The starting design is an antibody Fv, a pair of heavy and light variable domains, modelled against a tail fiber protein.

Target: MASILAPGNTAATSTDVVLAAGETATLGVYSAADGQLAGTMRFLVLMATPGADNVVADLTNHNRAVTVAGPGTFRVKRLASDGTAFGVFSEV

Starting design: VH: EVQLVQSGAEVKKPGSSVKVSCKASGYNFTNSLIHWVRQAPGQGLEWIGEIVAYNGTTNYNQKFKDRATLTVDKSTSTAYMELSSLRSEDTAVYYCAREVLGGGEAVNFDIWGQGTLVTVSS VL: DIQMTQSPSSVSASVGDRVTITCKASQGIGNELAWYQQKPGKSPKLLIYAANKLASGVPSRFSDSGSGTDFTLTISSLQPEDFATYFCQQLYSASITFGGGTKVEIK

Modelled complex:
Amino acid sequence: MASILAPGNTAATSTDVVLAAGETATLGVYSAADGQLAGTMRFLVLMATPGADNVVADLTNHNRAVTVAGPGTFRVKRLASDGTAFGVFSEV
Amino acid sequence: EVQLVQSGAEVKKPGSSVKVSCKASGYNFTNSLIHWVRQAPGQGLEWIGEIVAYNGTTNYNQKFKDRATLTVDKSTSTAYMELSSLRSEDTAVYYCAREVLGGGEAVNFDIWGQGTLVTVSS
Amino acid sequence: DIQMTQSPSSVSASVGDRVTITCKASQGIGNELAWYQQKPGKSPKLLIYAANKLASGVPSRFSDSGSGTDFTLTISSLQPEDFATYFCQQLYSASITFGGGTKVEIK
């Protein structure tokens, strides 16, 4: 498990997770203090394509992790919030 | 061509509600946030809130949280802003604006709708 | 909320003049700042984002300097089409805020 976005509540995008065909990664949220996602905390899982990113999933309080499959480059966008600070992890 | 086209001007009585539409074209609507901003006559810009087109989640300016409702219809690529309990102070031009998701760049409102004048009077 | 204070509220200038507009945030916002131009009867138009990046189609006479709390929009040589009101905007916090605006008028 590696942090790809440090905990915070400002808008930010994680480092890239690059997957080859046949590879998977689990992307999820974590906090430094055990907390629930605030109602305004919104995380979007993006897959890079030429010229744009596409939203392929979201992360929620009752679904804090998602598995993505390659081939592709993935990143997670945190939207700004006034709630508990959350980061993003990856697990191969 | 990327466009946001808003519904036409409205005249409303105090205490009523208004629902403004914002139709997006020329890009993948679910890859964006839609922001709503208003401008009273002769005044500056005031942010109302935002909605994620992909999943419909919202974030509101606290001033409007009890009166504003933002929605999306993904099948028509359309965002809506409803403002209830209207007062004369709500007379303004209401804009929708796009925030594009991705690219690693700072957040910005790169495309704006043409604006919708809402006039609240008796 | 992060308060954005613009100055001046208006400026009268001639074509060819250098115009500067300042924007001060009540707390640090890194480079999460945008500038918009608005002409009468029109919607705002993005000029600069990420504090120093020109939006597509914006002339190079527009620039920004600064970071953190203090930002300056510069028009290096004012053109007739630059008469407008200019707004700064922070995008750092969950509650997005704009500056009060600066009206640029021709003498």
């Amino acid at each position: 498990m590696a942090s790809i976005l440090a905990p915070g509540n400002t808008a930010a995008t994680s480092t890239d997770v690059v997957l080859a065909a046949g590879e998977t990664a689990t992307l999820g949220v974590y906090s430094a203090a055990d907390g629930q996602l605030a109602g305004t905390m919104r995380f979007l899982v993006l897959m890079a394509t030429p010229g744009a990113d596409n939203v392929v999933a979201d992360l929620t309080n009752h679904n804090r992790a998602v598995t993505v499959a390659g081939p592709g480059t993935f990143r997670v966008k945190r939207l700004a919030s006034d709630g508990t600070a959350f980061g993003v992890f990856s697990e191969v | 061509e990327v466009q946001l086209v808003q519904s036409g001007a409205e005249v409303k009585k105090p205490g009523s509600s208004v629902k403004v539409s914002c139709k997006a074209s020329g890009y993948n609507f679910t890859n964006s946030l839609i922001h709503w901003v208003r401008q009273a006559p002769g005044q500056g810009l005031e942010w109302i809130g935002e909605i994620v087109a992909y999943n419909g989640t919202t974030n509101y300016n606290q001033k409007f949280k009890d009166r504003a409702t933002l929605t999306v219809d993904k099948s028509t690529s359309t965002a809506y802003m409803e403002l209830s309990s209207l007062r004369s102070e709500d007379t303004a031009v209401y804009y929708c604006a796009r925030e594009v998701l991705g690219g690693g760049e700072a957040v910005n409102f790169d495309i704006w709708g043409q604006g919708t004048l809402v006039t609240v009077s008796s | 909320d992060i308060q954005m204070t613009q100055s001046p509220s208006s400026v009268s200038a001639s074509v060819g003049d250098r115009v500067t507009i300042t924007c001060k945030a009540s707390q640090g916002i890194g480079n999460e700042l945008a500038w918009y131009q608005q002409k009468p009867g029109k919607s705002p138009k993005l000029l600069i984002y990420a504090a120093n990046k020109l939006a597509s189609g914006v002339p190079s006479r527009f620039s920004d300097s600064g970071s953190g709390t203090d930002f300056t929009l510069t028009i290096s040589s004012l053109q007739p089409e630059d008469f407008a009101t200019y707004f700064c905007q922070q995008l750092y916090s969950a509650s997005i805020t704009f500056g009060g605006g600066t009206k640029v008028e021709i003498k």

Binder residues carry H: for heavy or L: for light, and target residues have no prefix. Numbering is sequential along each chain, not an antibody scheme.

The heavy chain supplies most of the interface. Its CDR-H1 and CDR-H2 loops lie along the target strand from Asp53 to Asp58, while CDR-H3 reaches Leu44 and Lys77. The light chain touches target loops at Thr10, Ala80 and Ser81. All structures and effects on binding here come from a prediction model's assessment, not from measurement.

## Mutant 1: H:Tyr54 and H:Thr57

The edits are H:tyrosine 54 to aspartate and H:threonine 57 to serine. The tyrosine rests against Val55, Ala57 and Asp58 and hydrogen-bonds to the Val56 backbone; the threonine leans on Arg42.

The pair scores far below the start. H:Asp54 touches only Val55, and H:Asn31 loses its bond to that residue's backbone, although H:Ser57 gains hydrogen bonding to Arg42. Replacing a ring with negative charge near Asp58 is the likelier cause, but the edits are not separated.

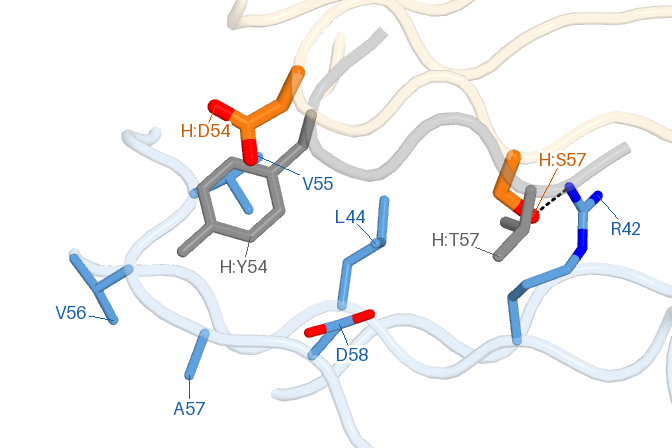
H:tyrosine 54 to aspartate and H:threonine 57 to serine near Arg42 and Val55 to Asp58, with old side chains gray, new ones orange and target residues blue. In every panel, a dashed line is a polar contact in that particular model; the text counts only contacts that most of the models share.

## Mutant 2: H:Asn55

Changing H:asparagine 55 to alanine replaces an amide that hydrogen-bonds to Asp58. Computed binding goes down. Alanine only grazes Asp58, and its methyl group cannot form that bond, which probably explains the drop.

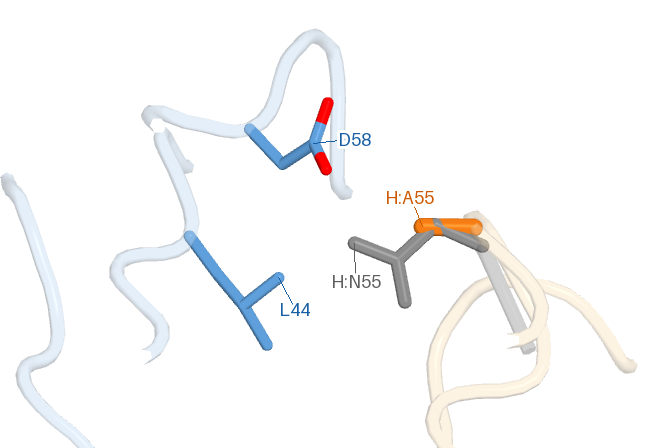
H:asparagine 55 to alanine, with Leu44 and Asp58.

## Mutant 3: H:Gly104

The edit is H:glycine 104 to arginine, at a CDR-H3 position with no lasting target contact. It outperforms the start in silico and is carried forward. Arginine forms a salt bridge with Asp16 and a hydrogen bond to the Ser14 backbone, apparently outweighing the nearby positive charge of Arg75.

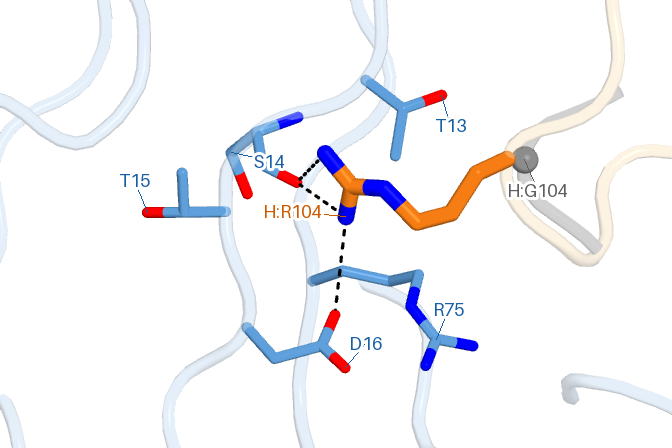
H:glycine 104 to arginine, with Ser14, Asp16 and Arg75.

## Mutant 4: H:Leu101

Next comes H:leucine 101 to lysine, where the leucine nestles against Leu44 and Lys77. This mutant is expected to be a much weaker binder than the best design so far. The lysine touches Leu46 and Lys77 and bonds to Thr13, and its backbone pairs with that of Asp53. Those contacts may not repay losing Leu44 and placing positive charge beside Lys77.

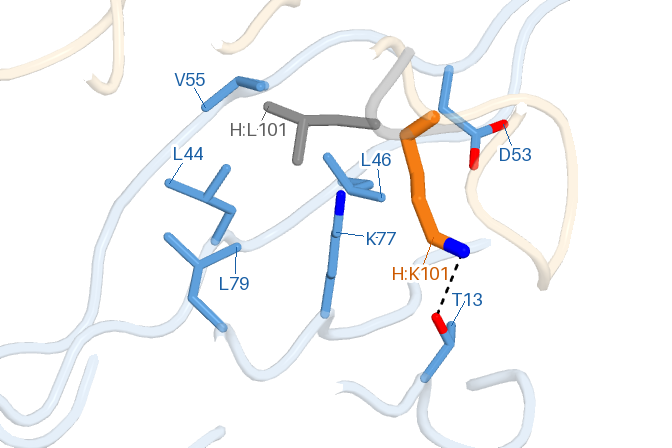
H:leucine 101 to lysine, with Thr13, Leu44, Leu46, Asp53 and Lys77.

## Mutant 5: H:Arg104

Changing H:arginine 104 to lysine swaps the side chain that meets Asp16 and the Ser14 backbone near Arg75. Predicted binding is about the same, so arginine stays. Lysine keeps just the Asp16 salt bridge, suggesting that this charge pairing is what matters.

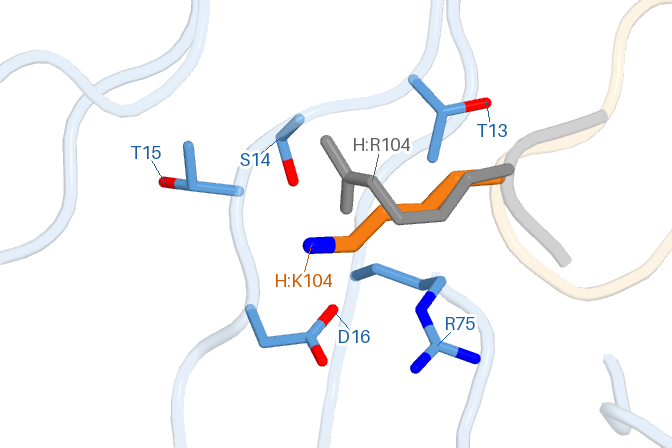
H:arginine 104 to lysine, with Ser14, Asp16 and Arg75.

## Mutant 6: H:Tyr54 and H:Arg104

This mutant combines H:tyrosine 54 to leucine with H:arginine 104 to asparagine. The tyrosine covers Val55 through Asp58, and the arginine engages Ser14 and Asp16.

Together they are predicted to diminish binding sharply. The complex cannot be placed reliably, so the new contacts are unknown. Losing both ring and charge is a plausible cause, with neither edit singled out.

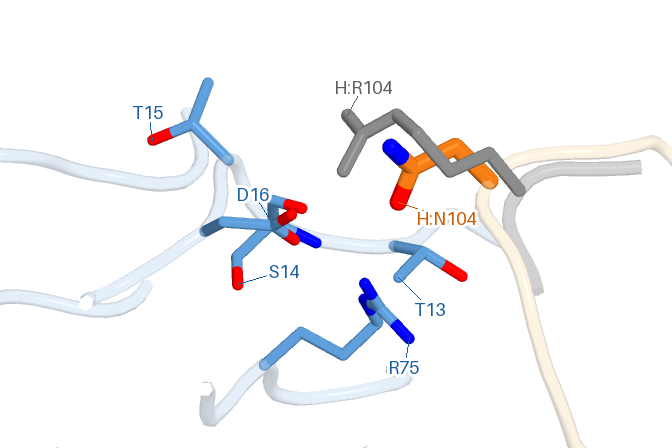
H:arginine 104 to asparagine, with Ser14, Asp16 and Arg75.

## Mutant 7: H:Val100

The edit H:valine 100 to tryptophan enlarges a residue that only brushes Lys77. The mutant scores above the best design so far and replaces it.

Tryptophan lies against Ala52, and neighbouring contacts rearrange. The backbones of H:Leu101 and H:Gly102 bond to Lys77 and the Asp53 backbone respectively, and H:Tyr54 settles against Val56. These gains seem to outweigh losing the salt bridge from H:Glu99 to Lys77 and the packing of H:Leu101 against Leu44 and Lys77.

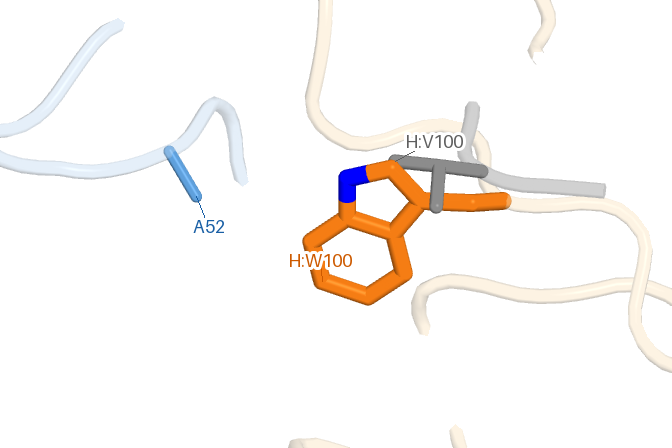
H:valine 100 to tryptophan, with Ala52.

## Mutant 8: H:Asn31

Here the edit is H:asparagine 31 to lysine. The asparagine hydrogen-bonds to the backbones of Asp53 and Val55, and both touches and bonds to Asn54.

Computed binding falls steeply. Lysine holds on to Asn54 but loses the backbone bonds, while H:Asn28 loses a bond to Asn54 and H:Tyr54 its packing against Val56. A short amide, able to donate and accept hydrogen bonds, likely fits this strand as a long amine cannot.

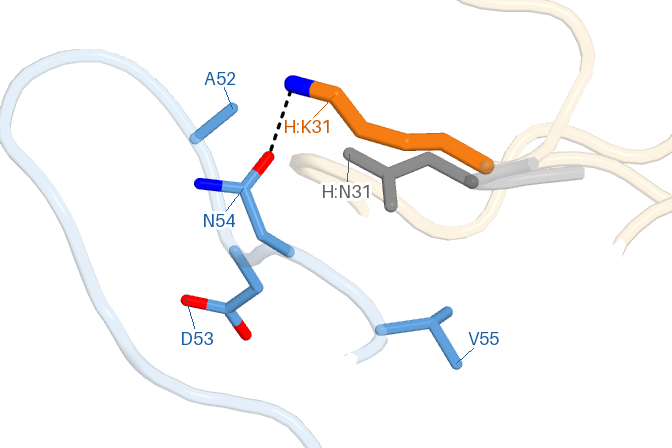
H:asparagine 31 to lysine, with Ala52 through Val55.

## Mutant 9: H:Val52

Changing H:valine 52 to tyrosine puts a ring where valine meets Leu44. The mutant underperforms badly in silico. Tyrosine still touches Leu44, and CDR-H3 gains packing against Leu44 and Arg75, but H:Asn31 lets go of Asn54 and H:Tyr54 loses its Val56 backbone bond. The extra bulk may push these neighbours out of position.

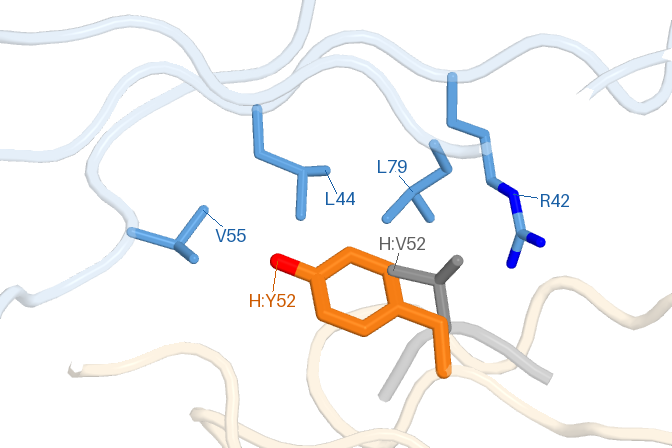
H:valine 52 to tyrosine, with Arg42, Leu44, Val55 and Leu79.

## Mutant 10: H:Thr57 and L:Tyr92

The edits are H:threonine 57 to serine and L:tyrosine 92 to lysine, at residues touching Arg42 and Thr10 respectively. The pair scores level with the best design so far, and neither is kept. Serine hydrogen-bonds to Arg42 and lysine still rests on Thr10. Both positions look tolerant, though opposing effects could cancel.

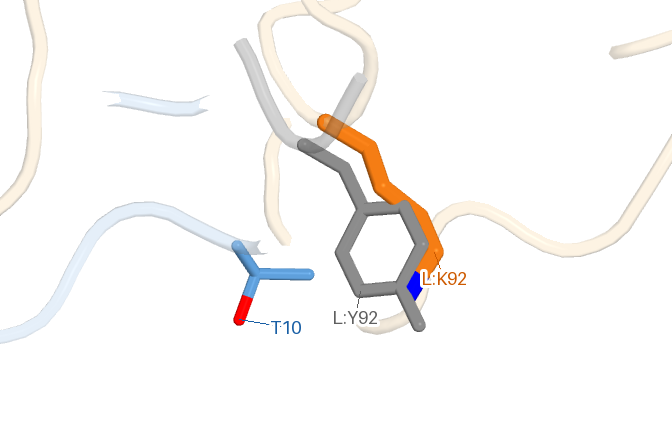
L:tyrosine 92 to lysine, with Thr10.

## Mutant 11: H:Glu50

With H:glutamate 50 to methionine, a neutral side chain replaces the salt bridge partner of Arg42. The result is expected to be a weaker binder. Methionine merely skims Leu79, and a new hydrogen bond from H:Thr57 to Arg42 appears to be a poor substitute for the charge pair.

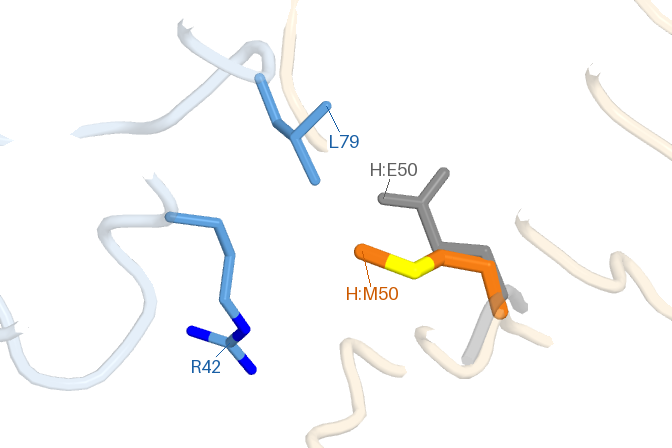
H:glutamate 50 to methionine, with Arg42 and Leu79.

## Mutant 12: H:Asn31

The edit H:asparagine 31 to leucine trades the amide bonded to Asp53, Asn54 and Val55 for a similarly sized hydrocarbon. It scores below the best design so far. Leucine sits against Asp53 and Asn54 without hydrogen bonds, and H:Tyr54 loses its Val56 packing, though CDR-H3 gains contact with Lys77 and Ser14. As with lysine, the missing backbone bonds are the likely cost.

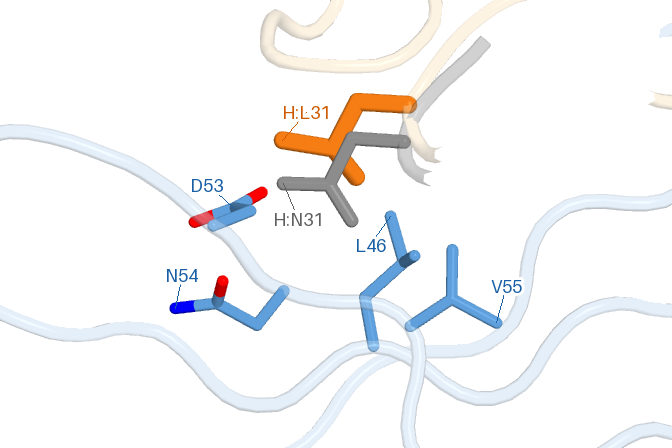
H:asparagine 31 to leucine, with Leu46 and Asp53 through Val55.

## Mutant 13: H:Leu101

This edit is H:leucine 101 to aspartate, at a residue whose backbone now bonds to Lys77. It is predicted to diminish binding greatly. Aspartate finds no stable partner, and the links from H:Asn28 to Asn54, H:Gly103 to Lys77 and H:Arg104 to Asp16 disappear. Given the lysine result, this partly hydrophobic spot seems to disfavor either charge.

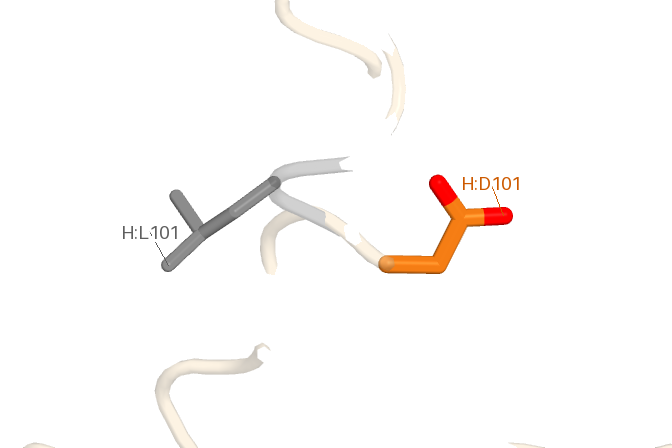
H:leucine 101 to aspartate, with the old binder laid onto the new pose and no target residue close enough to draw.

## Mutant 14: H:Leu33 and H:Gly103

Here H:leucine 33 to valine accompanies H:glycine 103 to glutamine. The leucine contacts Leu79, and the glycine backbone bonds to Lys77.

Computed binding hardly moves, and neither edit is retained. The shorter valine scarcely reaches Leu79, glutamine preserves the backbone bond, and H:Arg104 gains contact with Ser14 and Arg75. Small gains and losses may balance.

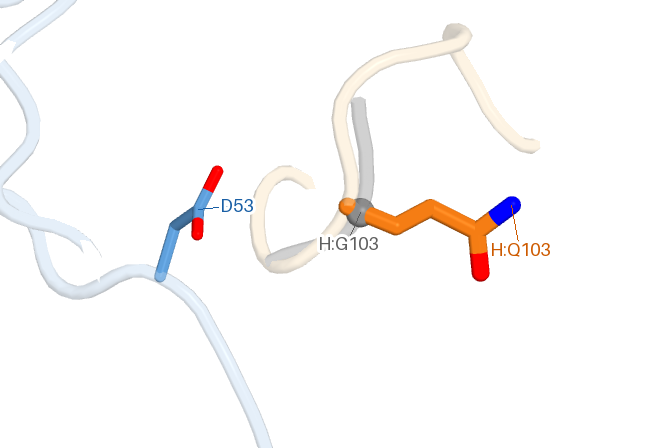
H:glycine 103 to glutamine, with Asp53.

## Mutant 15: H:Gly102

Changing H:glycine 102 to lysine adds a side chain where the loop bonds backbone to backbone with Asp53. The mutant underperforms in silico. That bond disappears, leaving faint contact with Gly51 and Asp53. Nearby contacts reshuffle: H:Glu99 regains its Lys77 salt bridge, while H:Leu101 loses its backbone bond there. Glycine probably permits a loop shape that lysine disturbs.

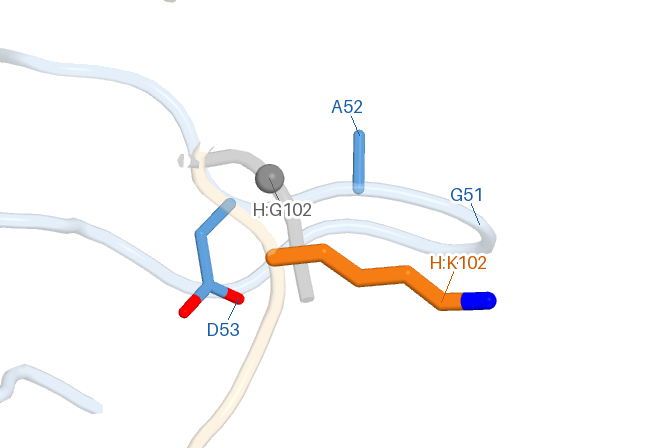
H:glycine 102 to lysine, with Gly51, Ala52 and Asp53.

## Mutant 16: H:Gly103

Now H:glycine 103 to glutamine appears alone, again at the backbone contact with Lys77. Predicted binding is essentially unchanged, and glycine stays. The bond survives, presumably because it needs no particular side chain.

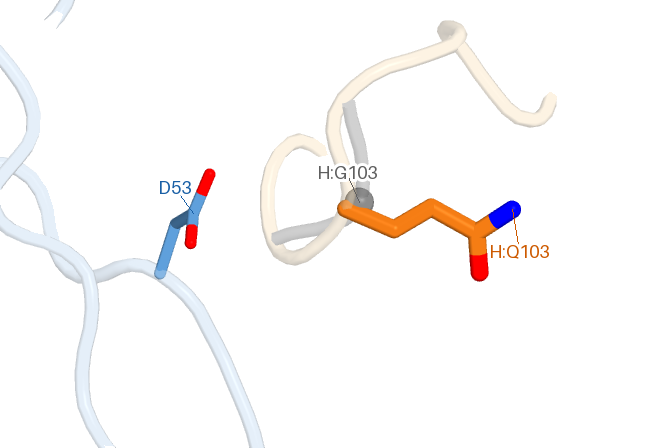
H:glycine 103 to glutamine, shown beside Asp53.

## Mutant 17: L:Glu32 and L:Tyr92

The edits are L:glutamate 32 to tyrosine and L:tyrosine 92 to phenylalanine. The glutamate lightly touches Ala11, and the original tyrosine rests on Thr10.

The pair is predicted to boost binding, and both are kept. L:Tyr32 lies against Thr10 and Ala11, hydrogen-bonding to Thr10 and the Ala11 backbone, while L:Phe92 maintains its Thr10 contact. The new contacts suggest a role for L:Tyr32, but neither edit is tested alone.

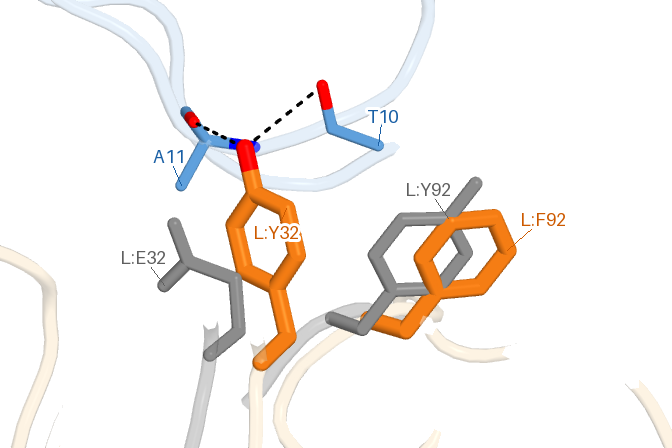
L:glutamate 32 to tyrosine and L:tyrosine 92 to phenylalanine, with Thr10 and Ala11.

## What the predictions favor

The best design overall is mutant 17, carrying H:Trp100, H:Arg104, L:Tyr32 and L:Phe92. It scores far above the start, with a confidently modelled interface.

Final design: VH: EVQLVQSGAEVKKPGSSVKVSCKASGYNFTNSLIHWVRQAPGQGLEWIGEIVAYNGTTNYNQKFKDRATLTVDKSTSTAYMELSSLRSEDTAVYYCAREWLGGREAVNFDIWGQGTLVTVSS VL: DIQMTQSPSSVSASVGDRVTITCKASQGIGNYLAWYQQKPGKSPKLLIYAANKLASGVPSRFSDSGSGTDFTLTISSLQPEDFATYFCQQLFSASITFGGGTKVEIK

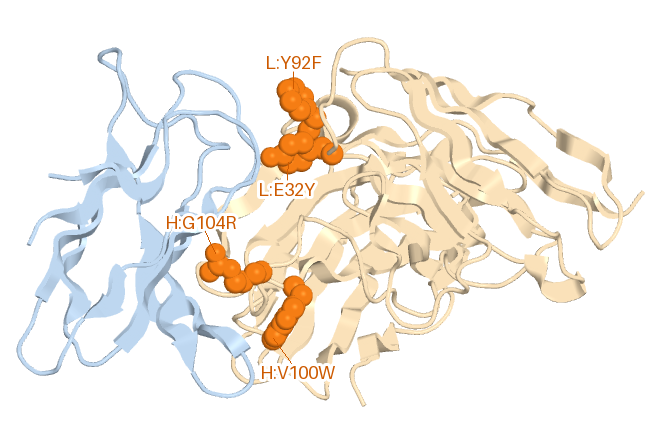
The final complex, with the target pale blue, the binder pale orange and side chains that differ from the start as orange spheres.

The predictions favor a binder that follows the strand from Ala52 to Asp58 and hydrogen-bonds to its backbone. That means short amides at H:Asn31 and H:Asn55, a large ring at H:Trp100 and flexibility at H:Gly102. The ring of H:Tyr54 looks important too, although it changes only in paired edits.

Around the strand, they favor complementary charges: H:Glu50 facing Arg42, and arginine or lysine at H:104 facing Asp16. Modest hydrophobic side chains, H:Val52 and H:Leu101, suit the area around Leu44, and the aromatic pair L:Tyr32 and L:Phe92 suits the Thr10 loop. H:103 accepts glutamine, while H:33 and H:57 appear to tolerate conservative edits.

The changes to avoid are charge at H:101, bulk at H:52, a long side chain at H:102, and edits that give up the Arg42 salt bridge or the hydrogen bonds along the strand.